Minibinder mutations against a Paenibacillus tyrosine-protein phosphatase

Target sequence: MLIDIHCHILPFVDDGPRDWDESLRMAMVAVNNGIHTIIATPHHGKNRYYNSANKIVEQVTILNEILHARSIPLVVKPGQEFYLSEDYKEQYEQGNLQKLGNSSFLLVELPERNVPDYFDEFIADMYSRSIQIVIAHPERYSYVIKKPSILSEWIKKGLLLQVNASSLLGLNGRTIQKTAVKICKLSLHHFIASDAHNTMTRGFYLRESYHKLTEIMKSEFKGFYNRADFLLEKI

Starting binder sequence: QEDELLKLFKDFLEKYYKDLFKRNSDDDDGDDDDDDEFLDEFLKSFEDATIDELRKLFNNYFKPFFEVFGIDNFDDFLKFLRRR

Co-folded model of the target and the binder:
Amino acid sequence: MLIDIHCHILPFVDDGPRDWDESLRMAMVAVNNGIHTIIATPHHGKNRYYNSANKIVEQVTILNEILHARSIPLVVKPGQEFYLSEDYKEQYEQGNLQKLGNSSFLLVELPERNVPDYFDEFIADMYSRSIQIVIAHPERYSYVIKKPSILSEWIKKGLLLQVNASSLLGLNGRTIQKTAVKICKLSLHHFIASDAHNTMTRGFYLRESYHKLTEIMKSEFKGFYNRADFLLEKI
Amino acid sequence: QEDELLKLFKDFLEKYYKDLFKRNSDDDDGDDDDDDEFLDEFLKSFEDATIDELRKLFNNYFKPFFEVFGIDNFDDFLKFLRRR
Repeated sequence: MLIDIHCHILPFVDDGPRDWDESLRMAMVAVNNGIHTIIATPHHGKNRYYNSANKIVEQVTILNEILHARSIPLVVKPGQEFYLSEDYKEQYEQGNLQKLGNSSFLLVELPERNVPDYFDEFIADMYSRSIQIVIAHPERYSYVIKKPSILSEWIKKGLLLQVNASSLLGLNGRTIQKTAVKICKLSLHHFIASDAHNTMTRGFYLRESYHKLTEIMKSEFKGFYNRADFLLEKI
Repeated sequence: QEDELLKLFKDFLEKYYKDLFKRNSDDDDGDDDDDDEFLDEFLKSFEDATIDELRKLFNNYFKPFFEVFGIDNFDDFLKFLRRR
């Protein structure tokens, strides 16, 4: 079954679910979408949301207890969507950054309209700490849309790419869809994930995106569709 | 010789991505010129890639798929390419 590495399923903490009932409805939709494991990735740093690693782990523990009590066949692991900020060294040193599950991967969101001036320094710093950066939904960034070849420089620097399921399905518009398709045609993505915030308008659609991928990619190796099952197991 | 092995990998990348792009663009519904330009720019960016950048590319994109064949490091991968 599927692993979703990018999902806003924790309640009260960001622009995702407003309460536990909404979180549980999301969990049930995820199961119906074929997902058995979610890495919960609340915003940290975006719109002043503050979700340190300790807070995320506590909320994930509570959610898993509720899921178990309700016999919902879903496991949630801690993660984070870190909105890149100039104080990233302080955030790391204070223990605020939460990698995806037990992996070395950190999911990072960039500003949509510009690459921060300190981005190369950030990349080097994270590499020196044995952290692999996963760039969230690069197909949504205006500078990637305008010049997709920027991705080759990111890939050479060791960055991994997470494409949104909804982008591939056209739910974020044709332009974003075209960019997502370009990335997937060359198998440059490492992960396809939902970035789900609710059950519908920003829902999961992960199974549907895999169907779309079979129309885009004609590879014999299923690992080219989504590397989450393989990479997270190996780490 | 290290330069020879690096050229082998760059030749492999060119063939691999061209074949992948060709296969994934085989529907008859029209070729998108933007896709061709993207592929060309992508491949050109690796012409000046350093050994460290190529090692990262192997580790992140190819190593998991070649481990099933007993190739789990960059040096052995380069030797595998030489034998072809």

The site on the phosphatase is mostly helix and loop. It has a hydrophobic patch formed by P148, I155, L186 and L188, with lysines such as K156, K182 and K185 around it. The starting binder meets it with three helices: helix 1 lies against target L186, helix 2 runs past target S149, S152 and K156, and helix 3 reaches from target K156 toward H190 and F230. Below, residues numbered under 100 are the binder's and those over 100 are the target's.

All structures and binding changes here are computed, not measured in the lab. Each mutant is made from, and compared with, the best design so far, called the reference.

1. The binder receives E53D, in helix 3. The predicted outcome is a large decline in binding, and the starting design remains the reference. Glutamate and aspartate both rest against target K156, while binder L39 loses its contact with target L186. The contacts explain little. Aspartate keeps the charge but is a methylene shorter and less suited to a helix, either of which may matter.

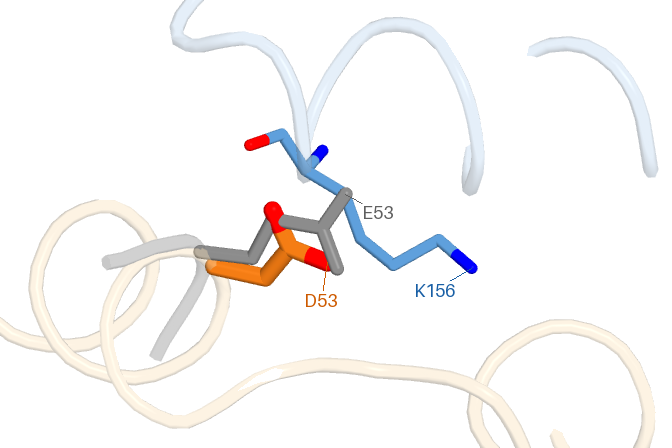
E53D beside target K156, with the old side chain in gray, the new one in orange and target residues in blue. In every panel, a dashed line is a polar contact in that particular model; some don't hold up in repeat predictions, and the text doesn't count them.

2. The P64A mutant is predicted to bind more tightly than the reference, and it becomes the new reference. P64, in helix 3, sits against target F230, whereas alanine has no lasting target contact. Elsewhere, binder F21 and N24 settle against target K185, and D35 switches its salt bridge from K185 to K182. Proline lacks the amide hydrogen that a helix uses for hydrogen bonding, so the benefit plausibly comes from a more regular helix 3.

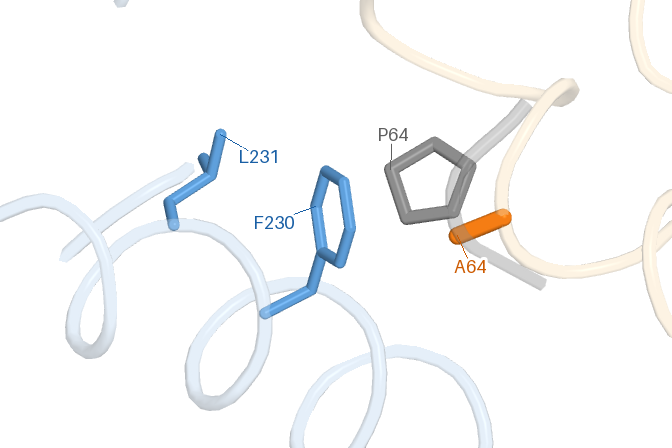
P64A with target F230 and L231.

3. For K56N, modelled binding deteriorates sharply, and the mutation is dropped. The long lysine on helix 3 lies along target Y127, K157 and G158. Asparagine keeps G158 and hydrogen-bonds to the backbone of K156, but no longer reaches Y127 or K157. Lysine's methylenes probably provide a packing surface that a short amide cannot replace, even with a new hydrogen bond.

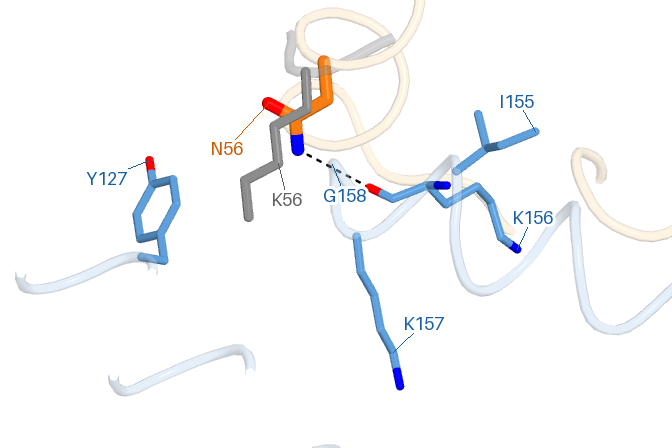
K56N with target Y127 and the stretch from I155 to G158.

4. L39A is made in helix 2. The expected result is a steep fall in binding, so L39 stays. The leucine only grazes target L186, and alanine actually makes contact with it, so the local change does not account for the loss. In helix 1, Y17 loses target L188 and N24 loses its hydrogen bond to the K185 backbone. L39 may serve mainly to hold the binder's helices in place.

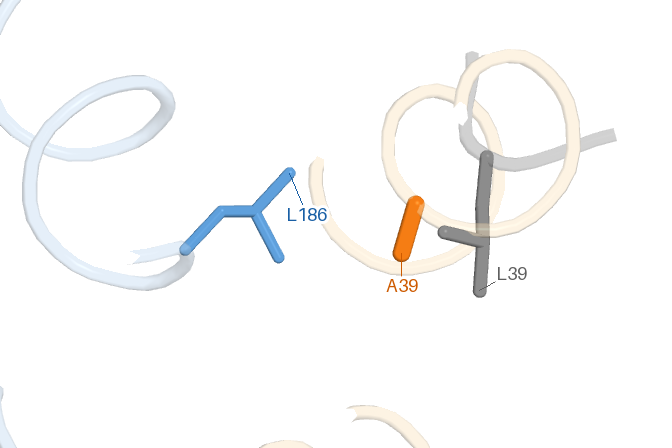
L39A next to target L186.

5. The A49V mutant is predicted to bind far less tightly than the reference and is set aside. A49, in the loop between helices 2 and 3, just brushes target K156, and valine makes no persistent target contact. Farther off, binder L20 leaves target L186 and E220, and Y17 leaves L188. A side chain branched at its beta carbon may fit this loop poorly and shift the helices.

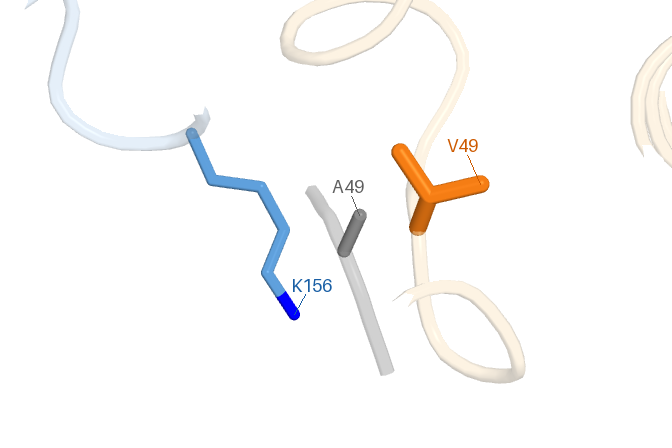
A49V near target K156.

6. With L20V, computed binding weakens greatly, and the reference is unchanged. From helix 1, leucine spans target L186 and E220, while valine touches K218 instead. Neighboring binder residues also let go: Y17 of target L188, and N24 of M217 and the K185 backbone. Valine is hydrophobic too, but it seems too short to reach L186, and it is a weaker helix former.

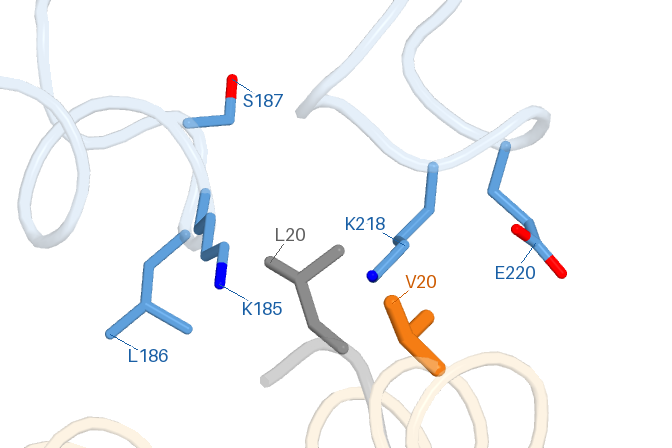
L20V with target K185, L186, S187, K218 and E220.

7. N60W is introduced in helix 3. The prediction is a large loss of binding, and the mutation is rejected. In the reference, N60 hydrogen-bonds to target Q132, rests on L160 and has a backbone hydrogen bond with H190. The mutant cannot be placed reliably on the target, so its contacts are unknown. A bulky indole is probably a poor fit where a small amide sits close to the target.

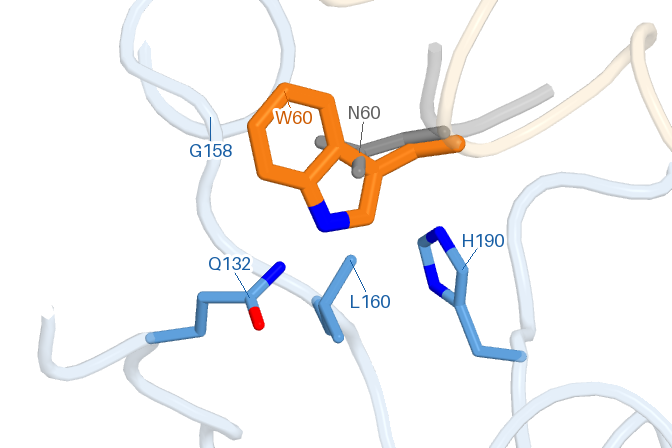
N60W with target Q132, G158, L160 and H190.

8. The F46Q mutant is expected to bind much more weakly than the reference, so F46 is retained. This helix 2 phenylalanine covers target S152, I155 and K156. With glutamine, no dependable bound arrangement emerges. The likely reason is that a flexible polar side chain cannot stand in for a ring that buries the hydrophobic I155.

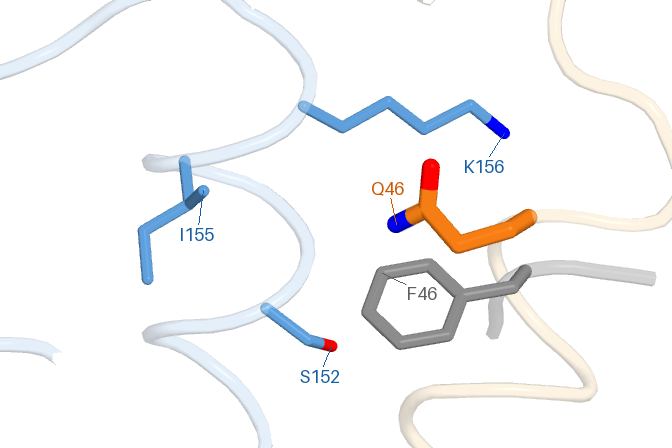
F46Q with target S152, I155 and K156.

9. For S45G, predicted binding improves, and the reference now carries P64A/S45G. The helix 2 serine hydrogen-bonds to target S152 and, through its backbone, to K156. Glycine keeps the K156 bond and engages S152 through its backbone as well. Binder E41 gains contact with target K147 and S149, while F46 loses K156. Glycine usually destabilizes a helix, but here the missing side chain may let helix 2 sit closer to the target.

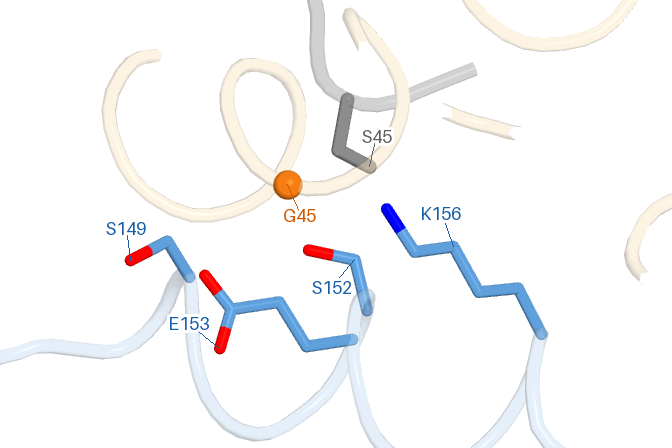
S45G with target S149, S152, E153 and K156.

10. The binder receives F38L, in helix 2. The modelled outcome is a large decline, and F38 stays. Phenylalanine lies on target P148, K182 and L186. Leucine keeps P148 and K182 but trades L186 for S149, and binder F21 and D35 both lose their hold on K182. A broad, flat ring may fill the space between the proline and the lysine's aliphatic stem better than leucine does.

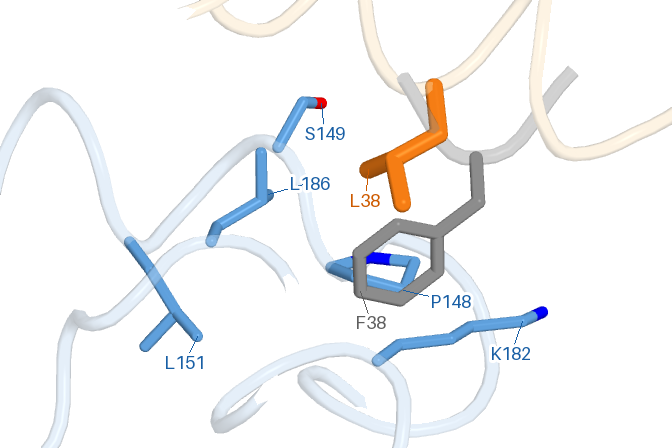
F38L with target P148, S149, L151, K182 and L186.

11. The E53D mutant, now made on the P64A/S45G background, is predicted to bind less tightly than the reference and is not kept. Either acid again contacts target K156. However, binder G45 loses its backbone hydrogen bond to S152, and Y61 loses its bond to the L159 backbone. The penalty is smaller than in mutant 1, but seeing it on both backgrounds suggests that glutamate's length or helix preference matters.

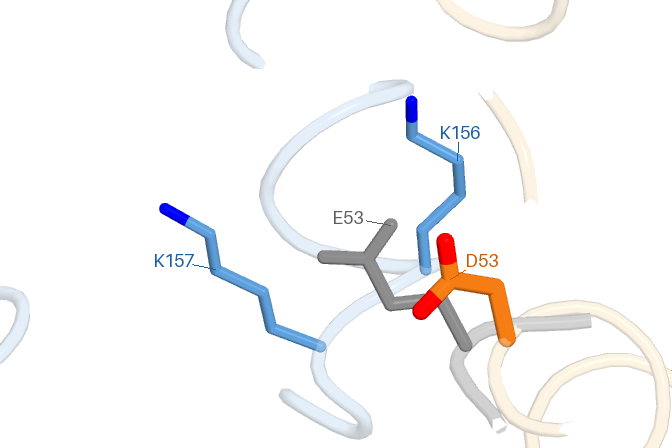
E53D with target K156 and K157.

12. With F38Y, expected binding holds about steady, and the reference keeps phenylalanine. Tyrosine stays on target P148 and K182, loses L186 and forms no hydrogen bond to the target with its hydroxyl. Leucine also lost L186 and fared far worse, so that contact alone does not explain the pattern. The aromatic ring looks like the important feature at position 38.

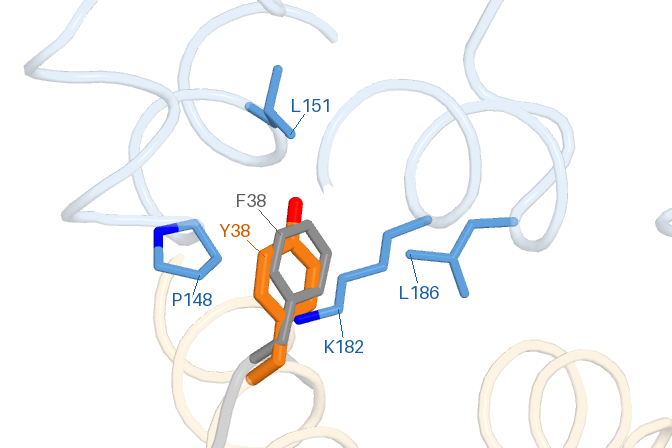
F38Y with target P148, L151, K182 and L186.

13. L57F is made in helix 3. The predicted outcome is essentially no change, and it is not carried forward. Leucine and phenylalanine both lean on target I155. Contacts shuffle around helix 1, where L20 moves from target E220 to F221 and D27 loses its salt bridge to K218. The larger ring appears to fit, but it finds no additional target partner.

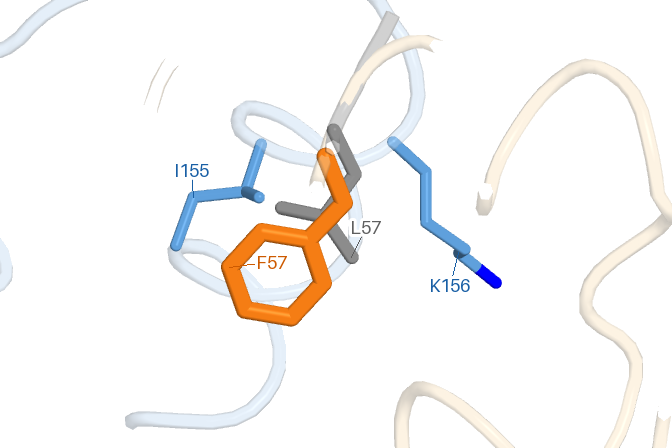
L57F with target I155 and K156.

14. The R23V mutant is modelled to bind about as tightly as the reference, which stays as it is. R23 in helix 1 forms a salt bridge with target E220, whereas valine only skims K218. The rest of the interface is unchanged. The salt bridge seems dispensable, as is common for charge pairs that must compete with water at the edge of an interface.

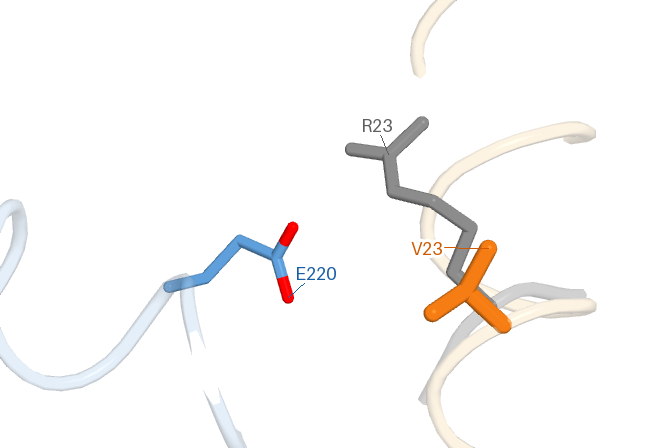
R23V near target E220.

15. For L57M, computed binding stays about level, and leucine is kept. Methionine contacts target I155 just as leucine does, and binder L20 again shifts from target E220 to F221. With branched, aromatic and unbranched side chains all faring alike, position 57 appears to accept a range of sizeable hydrophobic shapes.

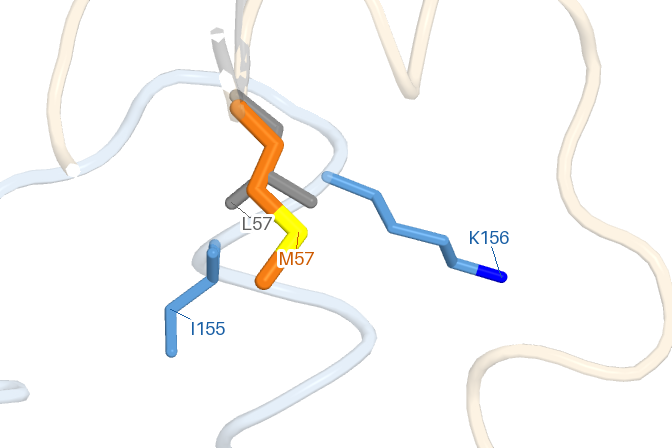
L57M with target I155 and K156.

16. G45W is introduced in helix 2. The expected outcome is a severe drop in binding, so glycine remains. G45 makes backbone hydrogen bonds to target S152 and K156, and the tryptophan mutant gives no trustworthy placement on the target. Glycine does better than serine, and tryptophan does far worse than glycine, which suggests that the helices meet too closely here to admit a large side chain.

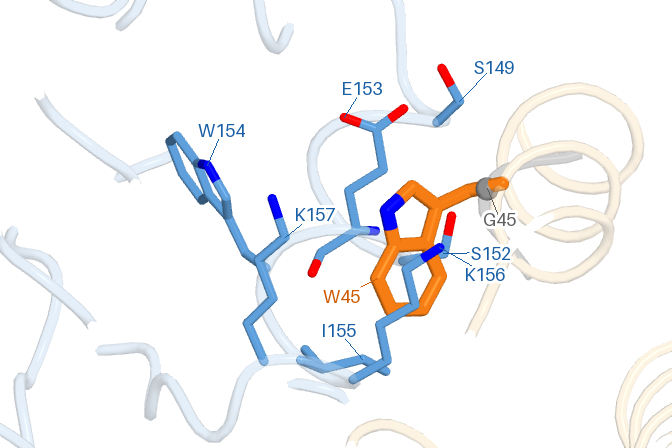
G45W laid onto the pose of the reference, with target S149 and the stretch from S152 to K157.

17. The N60Q mutant is predicted to bind less tightly than the reference and is discarded. In the current reference, N60 hydrogen-bonds to the backbone of target G158. Glutamine keeps the contact with L160 and the backbone bond to H190, but it touches G158 without a hydrogen bond. Its extra methylene probably puts the amide out of position. Together with N60W, this points to a tight limit on size.

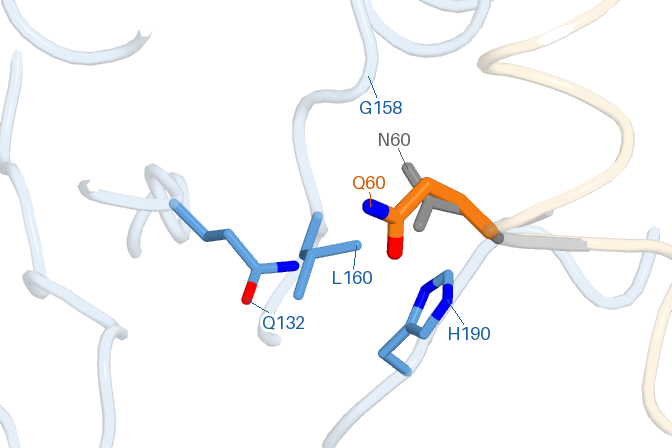
N60Q with target Q132, G158, L160 and H190.

18. With D28Y, modelled binding is roughly unchanged, and the mutation is not adopted. D28, in the acidic loop after helix 1, forms a salt bridge with target K185. Tyrosine instead spreads over V181, K185, E215 and I216 and hydrogen-bonds to K212. Binder D27 loses its salt bridge to K218, and D35 moves from K182 to K185. The new packing may merely offset the lost charge pairing, so a wider footprint need not be a gain.

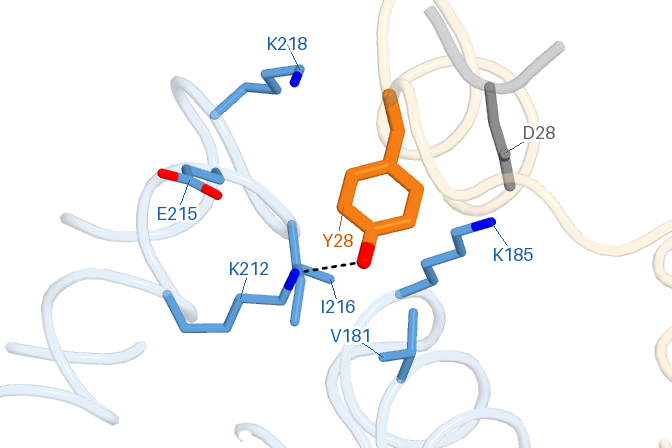
D28Y with target V181, K185, K212, E215, I216 and K218.

The best design overall is mutant 9, P64A/S45G. It is predicted to bind far better than the starting design, and its interface is modelled with confidence.

Final binder sequence: QEDELLKLFKDFLEKYYKDLFKRNSDDDDGDDDDDDEFLDEFLKGFEDATIDELRKLFNNYFKAFFEVFGIDNFDDFLKFLRRR

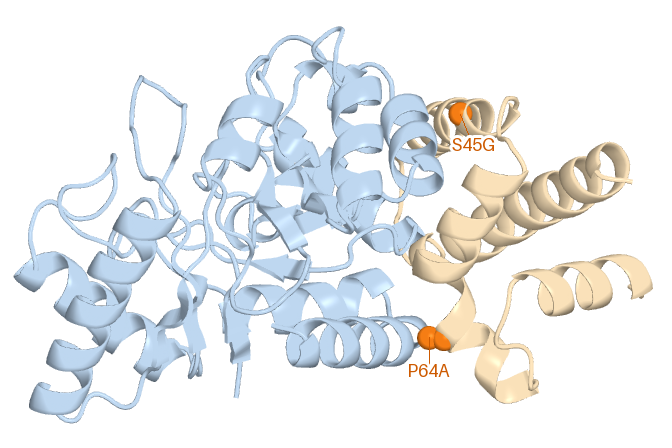
The final complex, with the target in pale blue, the binder in pale orange and the positions changed from the start as orange spheres.

For this target, the predictions favor a binder that covers the hydrophobic patch with large side chains. That means an aromatic ring at 38 against target P148 and K182, phenylalanine at 46 over I155, and leucine at 20 reaching L186. Position 57, also on I155, takes leucine, methionine or phenylalanine. Binder Y17, F21, F42 and Y61 complete the cover in the model, though none was mutated.

Around the patch, the predictions favor a close fit: glycine at 45 facing target S152 and K156, asparagine at 60 bonding to the G158 backbone, and the long side chains of E53 and K56 lying against K156 and Y127 respectively. They also favor alanine over proline at 64, alanine over valine at 49 and leucine over alanine at 39, probably for the sake of the binder's own shape. The salt bridges made by binder R23 and D28 can each be given up with little predicted effect.

The changes to avoid, by these predictions, are bulk at 45, a larger side chain at 60, loss of the ring at 38 or 46, and shorter side chains at 20, 39, 53 or 56.